Student: The target is an HPt domain-containing protein from Bacteroidota.

Target sequence: MTPTSHHIDLTYLKNMSGENNELIIEMINIYKAQIPEFIEIMKKGVDDTDWEALASIAHKAKSSVAIMGISYLSEALKEMEVRAKAKTDLETIIMYVADFERICLQSIVELDEAVKNLK

Starting nanobody, numbered sequentially along the chain: QVQLVESGGGLVQAGGSLRLSCTASGRTSGIIAMAWFRQAPGKEREFLATVSVNFGSTYYMDSVKGRFTISRDKGKNTVYLQMDSLKPEDTAVYYCTAREFGLSGKKYWGQGTQVTVSS

Co-folded model of the target and the binder:
């Protein structure tokens, strides 16, 4: 069973920010604000079988999760984008959307804890 | 190389319940999702539900939502499909699938188990 409480890795974000805590917190807040919209777009794309919307949102969300070091989702979204562009394998795309929601909501708890340690 | 064995199919009266099982064996460490499909005579294979092996995320197609439940044991090698409130239109061969992570990952299919719902 994969540990449910640790999906993030802030090494990249800390390095690119020069360990500027205000910038790190700002980037985390942007991520947290994006996640509900990304989930909604993905779920609608699944419900409508909207391949173009699924490819587009996979592309957009990939960088957001990569910055937070969520490497599984970064790789899953790469696959999702490719499969959506090819209009194939909807059931795999559906599973990745479900993983995205679960992991991203858990990551917000992790990030809130991490922010406490930056202050 | 992964082998999937389904069991639990059979004949049941409308309104009844069945529980299908699917056990994965072989090199299962790369499996990230398991899913159920069905195929009624003369119909296309229909995706029903999926579960993330590592994260527990689930998704159901509308045709079975509320009536079918996908679950897994703690070992992650066995998934179940609990089918309640069965209808004659649920009559089909039910297939388990498992999917490896990544664009190079393989998709495995079981041989299927027959579910027949009589009026």
């Amino acid at each position: 069973m994969t540990p449910t409480s640790h999906h993030i890795d802030l090494t990249y974000l800390k390095n690119m920010s020069g360990e500027n805590n205000e910038l790190i917190i700002e980037m985390i807040n942007i991520y947290k604000a994006q996640i509900p919209e990304f989930i909604e777009i993905m779920k609608k794309g699944v419900d409508d079988t909207d391949w173009e919307a699924l490819a587009s949102i996979a592309h957009k969300a990939k960088s957001s999760v990569a910055i937070m070091g969520i490497s599984y989702l970064s790789e899953a979204l790469k696959e999702m984008e490719v499969r959506a562009k090819a209009k194939t394998d909807l059931e795999t795309i559906i599973m990745y959307v479900a993983d995205f929601e679960r992991i991203c909501l858990q990551s917000i708890v992790e990030l809130d804890e991490a922010v406490k340690n930056l202050k | 190389q992964v082998q999937l064995v389904e069991s639990g199919g059979g004949l049941v009266q409308a309104g009844g319940s069945l529980r299908l099982s699917c056990t994965a064996s072989g090199r299962t460490s790369g499996i990230i999702a398991m899913a159920w499909f069905r195929q009624a005579p003369g119909k296309e294979r229909e995706f029903l539900a999926t579960v993330s092996v590592n994260f527990g995320s689930t998704y159901y197609m509308d045709s079975v939502k509320g009536r079918f439940t996908i679950s897994r044991d703690k070992g992650k090698n066995t998934v179940y499909l609990q089918m309640d409130s069965l209808k004659p239109e649920d009559t089909a061969v039910y297939y388990c699938t498992a999917r490896e992570f990544g664009l190079s990952g393989k998709k495995y299919w079981g041989q299927g188990t027959q579910v027949t719902v009589s009026s």

Tutor: All structures and binding effects here are predicted by computation, not measured in a laboratory.

Student: The first trial is S52N, in the binder's CDR2, where the serine hydrogen-bonds to target D99. What happens?

Tutor: It performs about the same in silico, so the starting design remains the current lead. N52 keeps that bond, adds one to target Y72 and rests against M95 and D99. Binder I32 and Y59 lose contact with target Y96 and V46, respectively, which may cancel the gain.

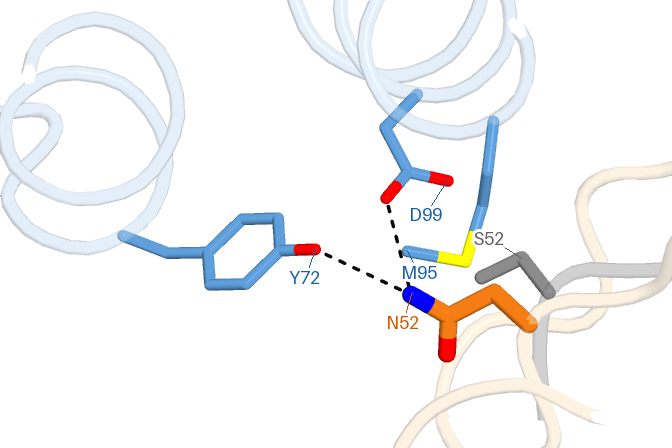
S52N with target Y72, M95 and D99; in close-ups, the old side chain is gray, the new one orange and the target's residues blue. Each close-up shows one of several predicted models, with close polar atoms joined by dashes; the description keeps to bonds found in a majority of the models.

Student: Next come N54H and R99F. Binder N54, in CDR2, has no steady contact. R99, in CDR3, forms a salt bridge with target D89, hydrogen-bonds to T92 and lies near the like-charged R83.

Tutor: The pair is computed to be unfavorable. H54 touches target M1, while F99 only leans on E91. Losing the arginine's polar bonds is a plausible cause, though the substitutions are not tested separately.

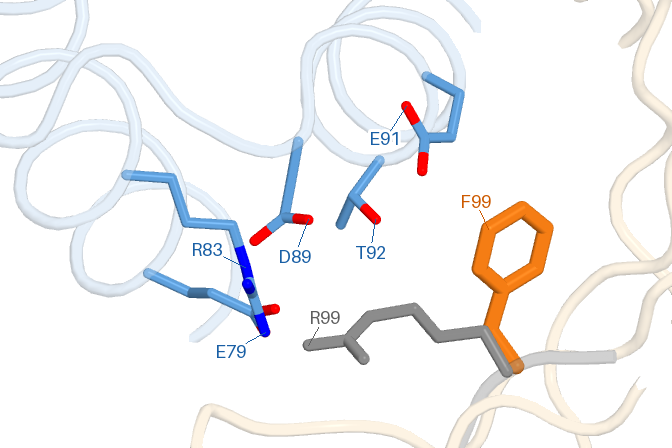
R99F with target E79, R83, D89, E91 and T92.

Student: What about F55E? This CDR2 phenylalanine sits against target H7, Y72 and I103, and makes a backbone hydrogen bond with R102.

Tutor: That design is expected to be a much stronger binder and becomes the current lead. E55 keeps the backbone bond and the I103 contact, lies against target D99 and hydrogen-bonds to H7. The carboxylate probably suits the histidine better than a ring that cannot offer such a bond.

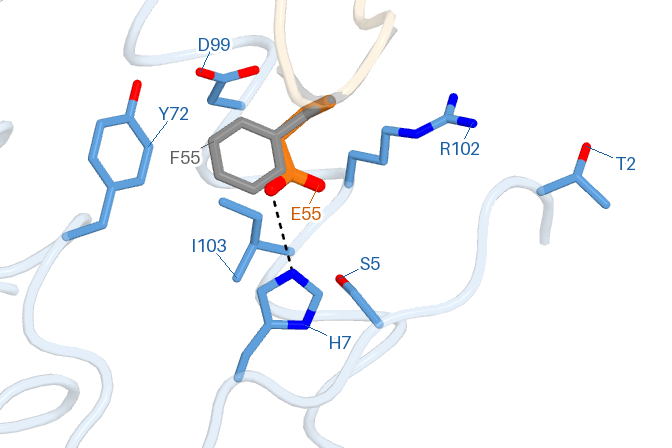
F55E with target H7, Y72, D99, R102 and I103.

Student: Then I32W with Y59L? Binder I32, in CDR1, touches target M95. Y59, in CDR2, covers target V46 and I94 and hydrogen-bonds to D47.

Tutor: This variant underperforms badly in silico. The binder shifts, leaving W32 against target M1 and L59 against K43. The E55 bond to target H7 disappears, and binder D62 approaches the like-charged target D47. Extra bulk at 32, reduced coverage at 59, or both could be responsible.

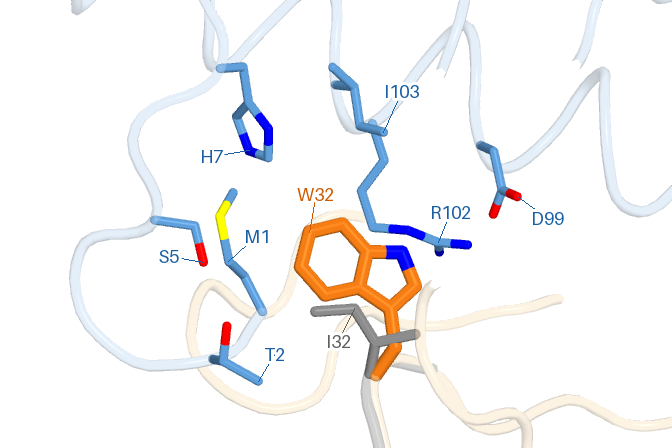
I32W, with the old binder laid onto the new pose, near target M1, T2, S5 and H7.

Student: How do S52E and F101K fare? In the current lead, S52 touches target M95 and bonds to D99, while F101, in CDR3, nestles among target Y72, E75, A76 and Y96.

Tutor: Together they are computed to be strongly unfavorable. No reliable binding arrangement emerges, so the new contacts are unknown. A glutamate might repel target D99, and a lysine might replace the ring's broad packing poorly.

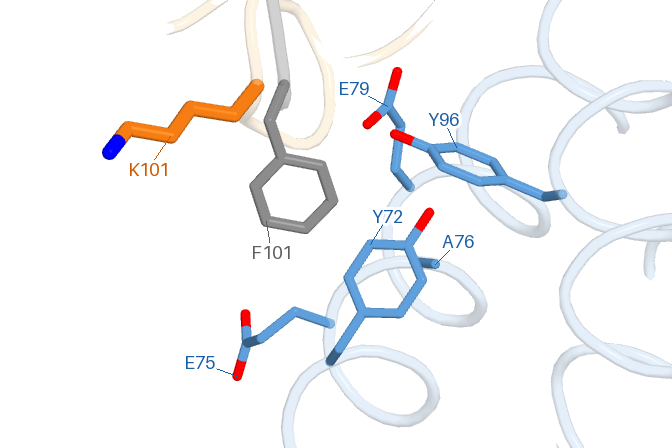
F101K, laid onto the earlier design's pose, with target Y72, E75, A76, E79 and Y96.

Student: Now T50L alone. This CDR2 threonine rests on target M95.

Tutor: A much weaker binder is expected. L50 still touches M95, but binder S52 loses its bond to target D99, and E55 loses its contacts with H7 and D99. The larger side chain may nudge the loop away from its polar partners.

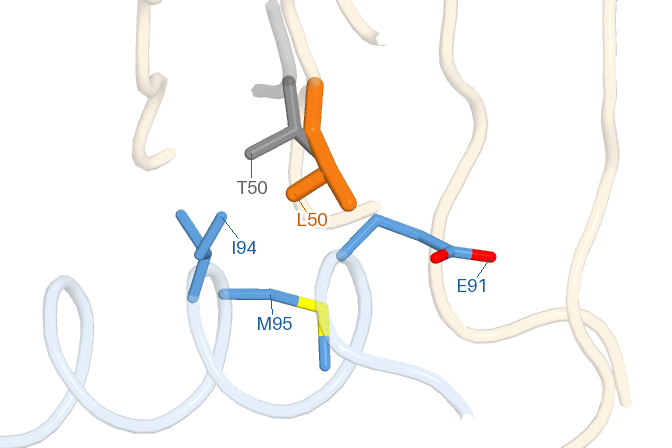
T50L with target E91, I94 and M95.

Student: What of L103K and K107H, both in CDR3? L103 lies across target E79, V82 and R83, and K107 forms a salt bridge with target E91.

Tutor: The combination falls far behind, underperforming in silico with no dependable placement on the target. Histidine is usually uncharged and probably gives up the salt bridge, while K103 would bring positive charge near target R83. Either could matter.

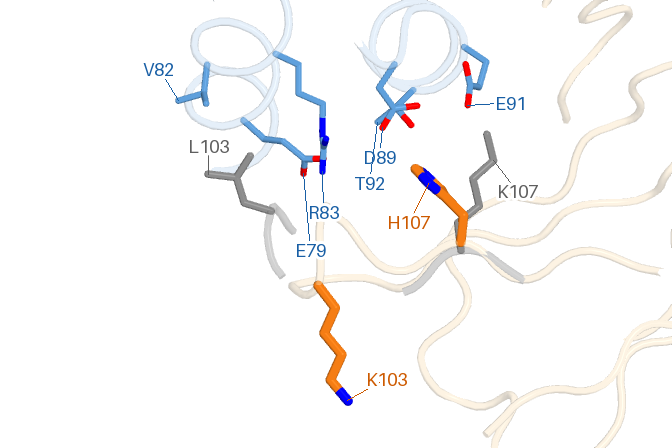
K107H and L103K, laid onto the earlier design's pose, with target E79, V82, R83, D89, E91 and T92.

Student: The next trial combines Y59W and R99K. Y59 touches target V46 and I94 and bonds to D47. In the current lead, R99 forms salt bridges with target E79 and D89 and hydrogen-bonds to T92.

Tutor: This design outperforms in silico and takes over as the current lead, with both substitutions carried forward. W59 gives up the D47 bond but spreads across target K43, V46, I94, V97 and A98. K99 keeps the E79 bridge and touches T92, still near R83. Binder L103 trades its packing on R83 for a backbone hydrogen bond. Wider coverage of a mostly nonpolar patch is a plausible explanation, but neither substitution can be credited alone.

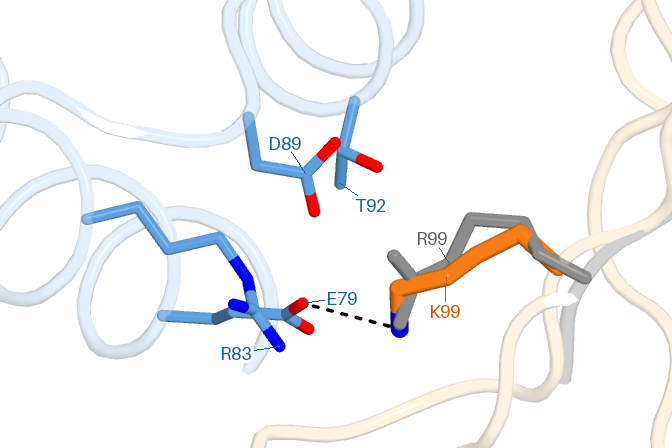
R99K with target E79, R83, D89 and T92.

Student: What does S52Y do, replacing the serine that touches target M95 and bonds to D99?

Tutor: It is computed to be highly unfavorable. Y52 still bonds to D99 and reaches target A98 and R102, but the binder moves. Its I32 and A33 leave target M95, and framework F47 leaves E91. New salt bridges, from binder R45 to target E91 and from E55 to R102, apparently cannot compensate. The ring seems too large for the original fit.

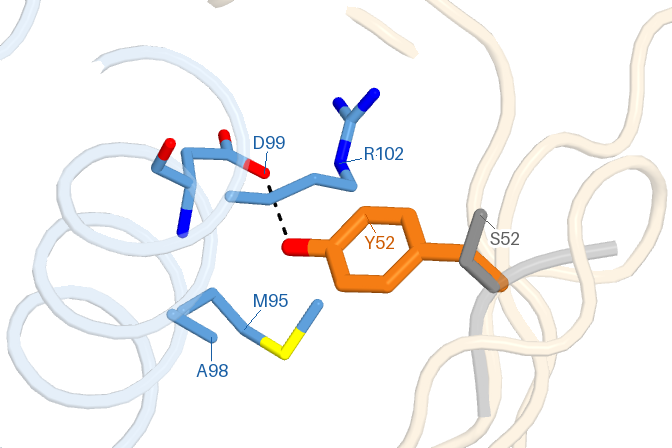
S52Y, with the old binder laid onto the new pose, near target M95, A98, D99 and R102.

Student: And S52Y together with S57Y? Both CDR2 serines hydrogen-bond to target D99, and S57 also touches A98.

Tutor: This too is expected to be a far weaker binder. Y52 bonds to D99, while Y57 bonds to target E101, and both lean on R102. The binder again shifts, losing the same contacts with target M95 and E91. Since S52Y does that alone, the effect of Y57 is unclear.

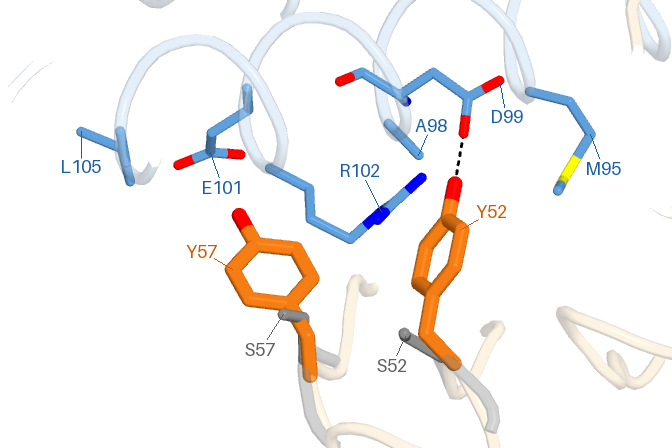
S57Y and S52Y, with the old binder laid onto the new pose, near target M95, A98, D99, E101 and R102.

Student: Next are E55R and W59V. E55 hydrogen-bonds to target H7 and touches D99 and I103, and W59 covers the patch around target V46 and I94.

Tutor: In silico, the pair underperforms by a wide margin. R55 lies against target Y72, D99 and I103 and keeps the backbone bond to R102, but lacks the H7 bond. V59 reaches only I94, and binder S52 loses its bond to D99. Both substitutions remove contacts, so both may contribute.

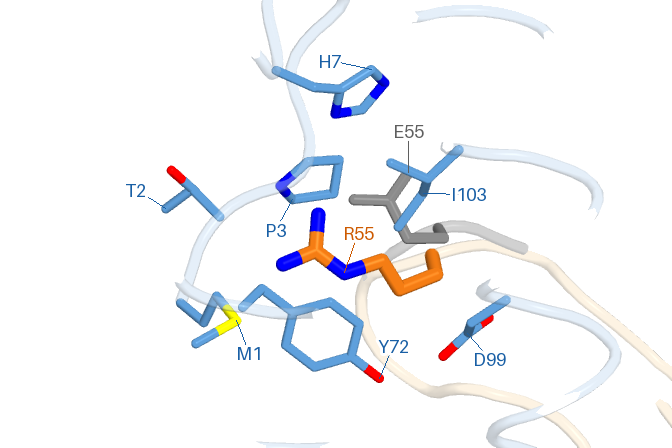
E55R with target H7, Y72, D99 and I103.

Student: How about G102R and L103Y in CDR3? G102 makes a backbone hydrogen bond with target E79. L103 touches E79 and V82 and has a backbone bond with R83.

Tutor: They are computed to be very unfavorable. R102 of the binder forms salt bridges with target E75 and E79, and Y103 lies against V82, R83 and T88. Binder K99 switches from target E79 to D89 and E91, while E55 loses its H7 bond. The contacts do not clearly explain so large a drop, though the added bulk may disturb the fit.

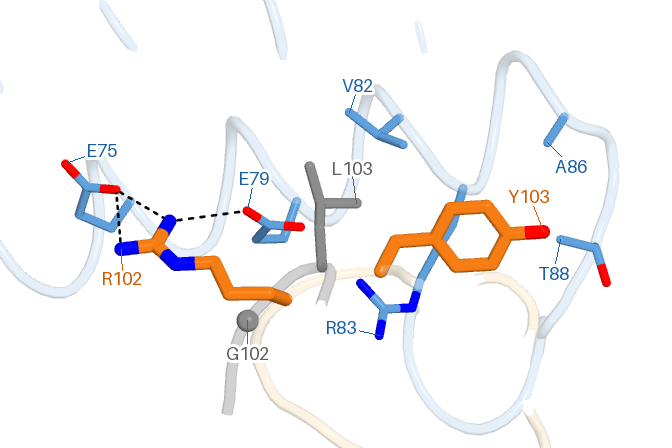
L103Y and G102R with target E75, E79, V82, R83 and T88.

Student: Now K107V alone. In the current lead, this lysine forms salt bridges with target D89 and E91.

Tutor: The variant is expected to be a much weaker binder, and its position on the target is uncertain. A short, uncharged valine cannot make those bridges, which suggests that they help anchor CDR3.

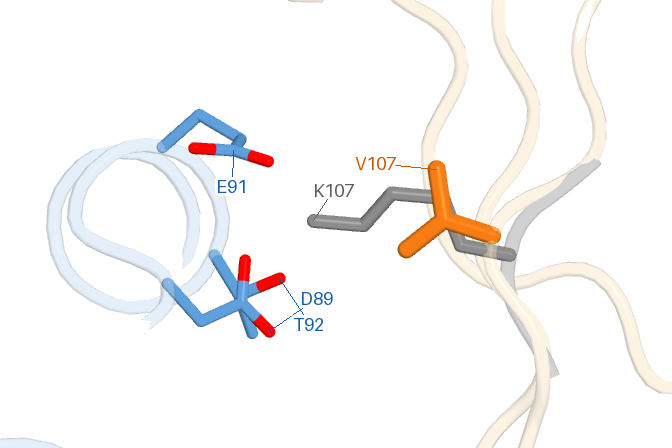
K107V, laid onto the earlier design's pose, with target D89, E91 and T92.

Student: What about S52D with G102L? The serine bonds to target D99, and the glycine's backbone to target E79.

Tutor: That design underperforms heavily in silico and yields no trustworthy complex. D52 would put negative charge beside target D99, and leucine could crowd the glycine's site or restrict the loop's shape. Both explanations are inferences.

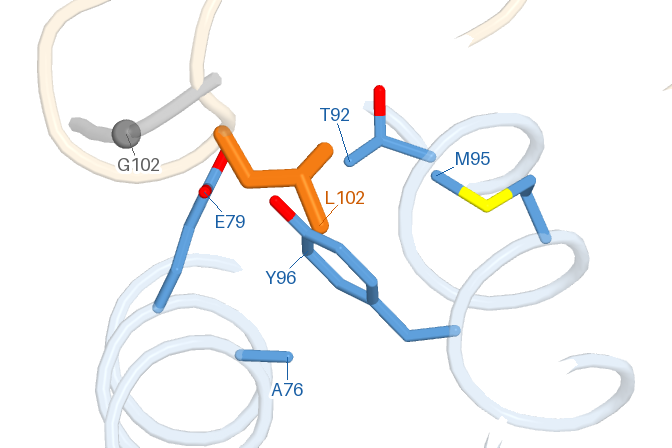
G102L, laid onto the earlier design's pose, with target A76, E79, T92, M95 and Y96.

Student: And S52T with G102I, at those same positions facing target D99 and E79?

Tutor: The computed effect is again strongly unfavorable, with no reliable pose. Threonine keeps a hydroxyl, so suspicion falls on the glycine replacement, but its extra methyl group could also crowd position 52.

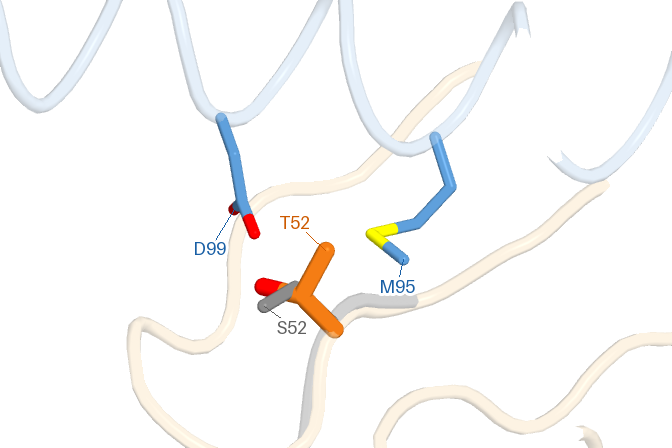
S52T, laid onto the earlier design's pose, with target M95 and D99.

Student: Then S52K with G56R, both in CDR2? S52 contacts target M95 and D99, while G56 only grazes target R102.

Tutor: Expect a far weaker binder from the predictions. K52 forms a salt bridge with D99 but comes close to the positive target R102, and R56 finds no steady partner. Binder T50 leaves target M95, and E55 loses its H7 bond while gaining a bridge to R102. Crowding and charge repulsion may outweigh the new bridges.

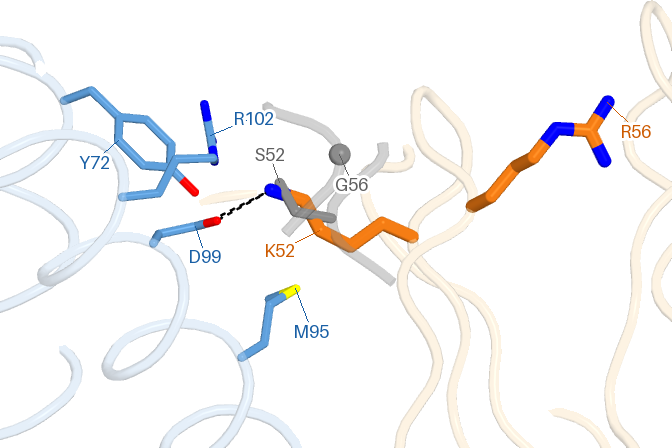
S52K and G56R with target Y72, M95, D99 and R102.

Student: Which design comes out best overall?

Tutor: The one carrying F55E, Y59W and R99K. It far outperforms the starting design in silico, and its interface is predicted with confidence.

Final sequence: QVQLVESGGGLVQAGGSLRLSCTASGRTSGIIAMAWFRQAPGKEREFLATVSVNEGSTWYMDSVKGRFTISRDKGKNTVYLQMDSLKPEDTAVYYCTAKEFGLSGKKYWGQGTQVTVSS

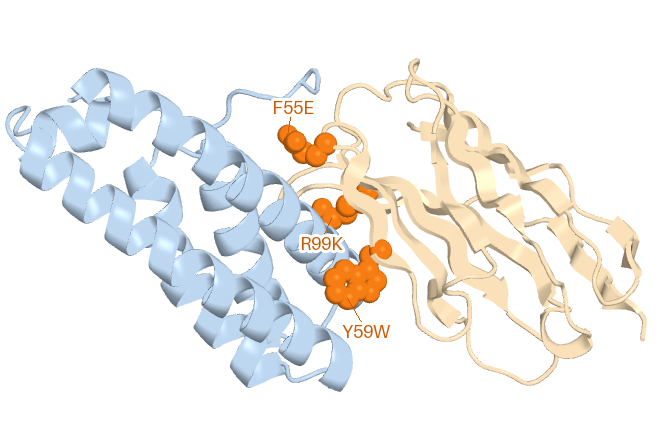
The whole final complex, with the target pale blue, the binder pale orange and the side chains that differ from the start as orange spheres.

Student: So what does this target want from a binder?

Tutor: The predictions favor a close fit around target M95, supplied by binder I32, A33, T50 and S52, with framework F37 and F47 against target E91. Position 52 suits a small polar partner for target D99, either serine or asparagine, and S57 bonds there too. Glutamate at 55, reaching target H7, is the clearest single gain.

The best design also has a broad aromatic at 59 over target V46, I94 and V97, and F101 against target Y72 and Y96. Lysines at 99 and 107 meet target E79, D89 and E91, while G102 and L103 sit close to E79. Apart from K107, these preferences rest on contacts and paired substitutions, so they are less certain.

The predictions argue against leucine at 50, tyrosine at 52 and removing the charge at 107. More tentatively, they discourage charge at 52, a smaller side chain at 59 and bulk at 102. A new salt bridge is not expected to help if it comes at the cost of the surrounding fit.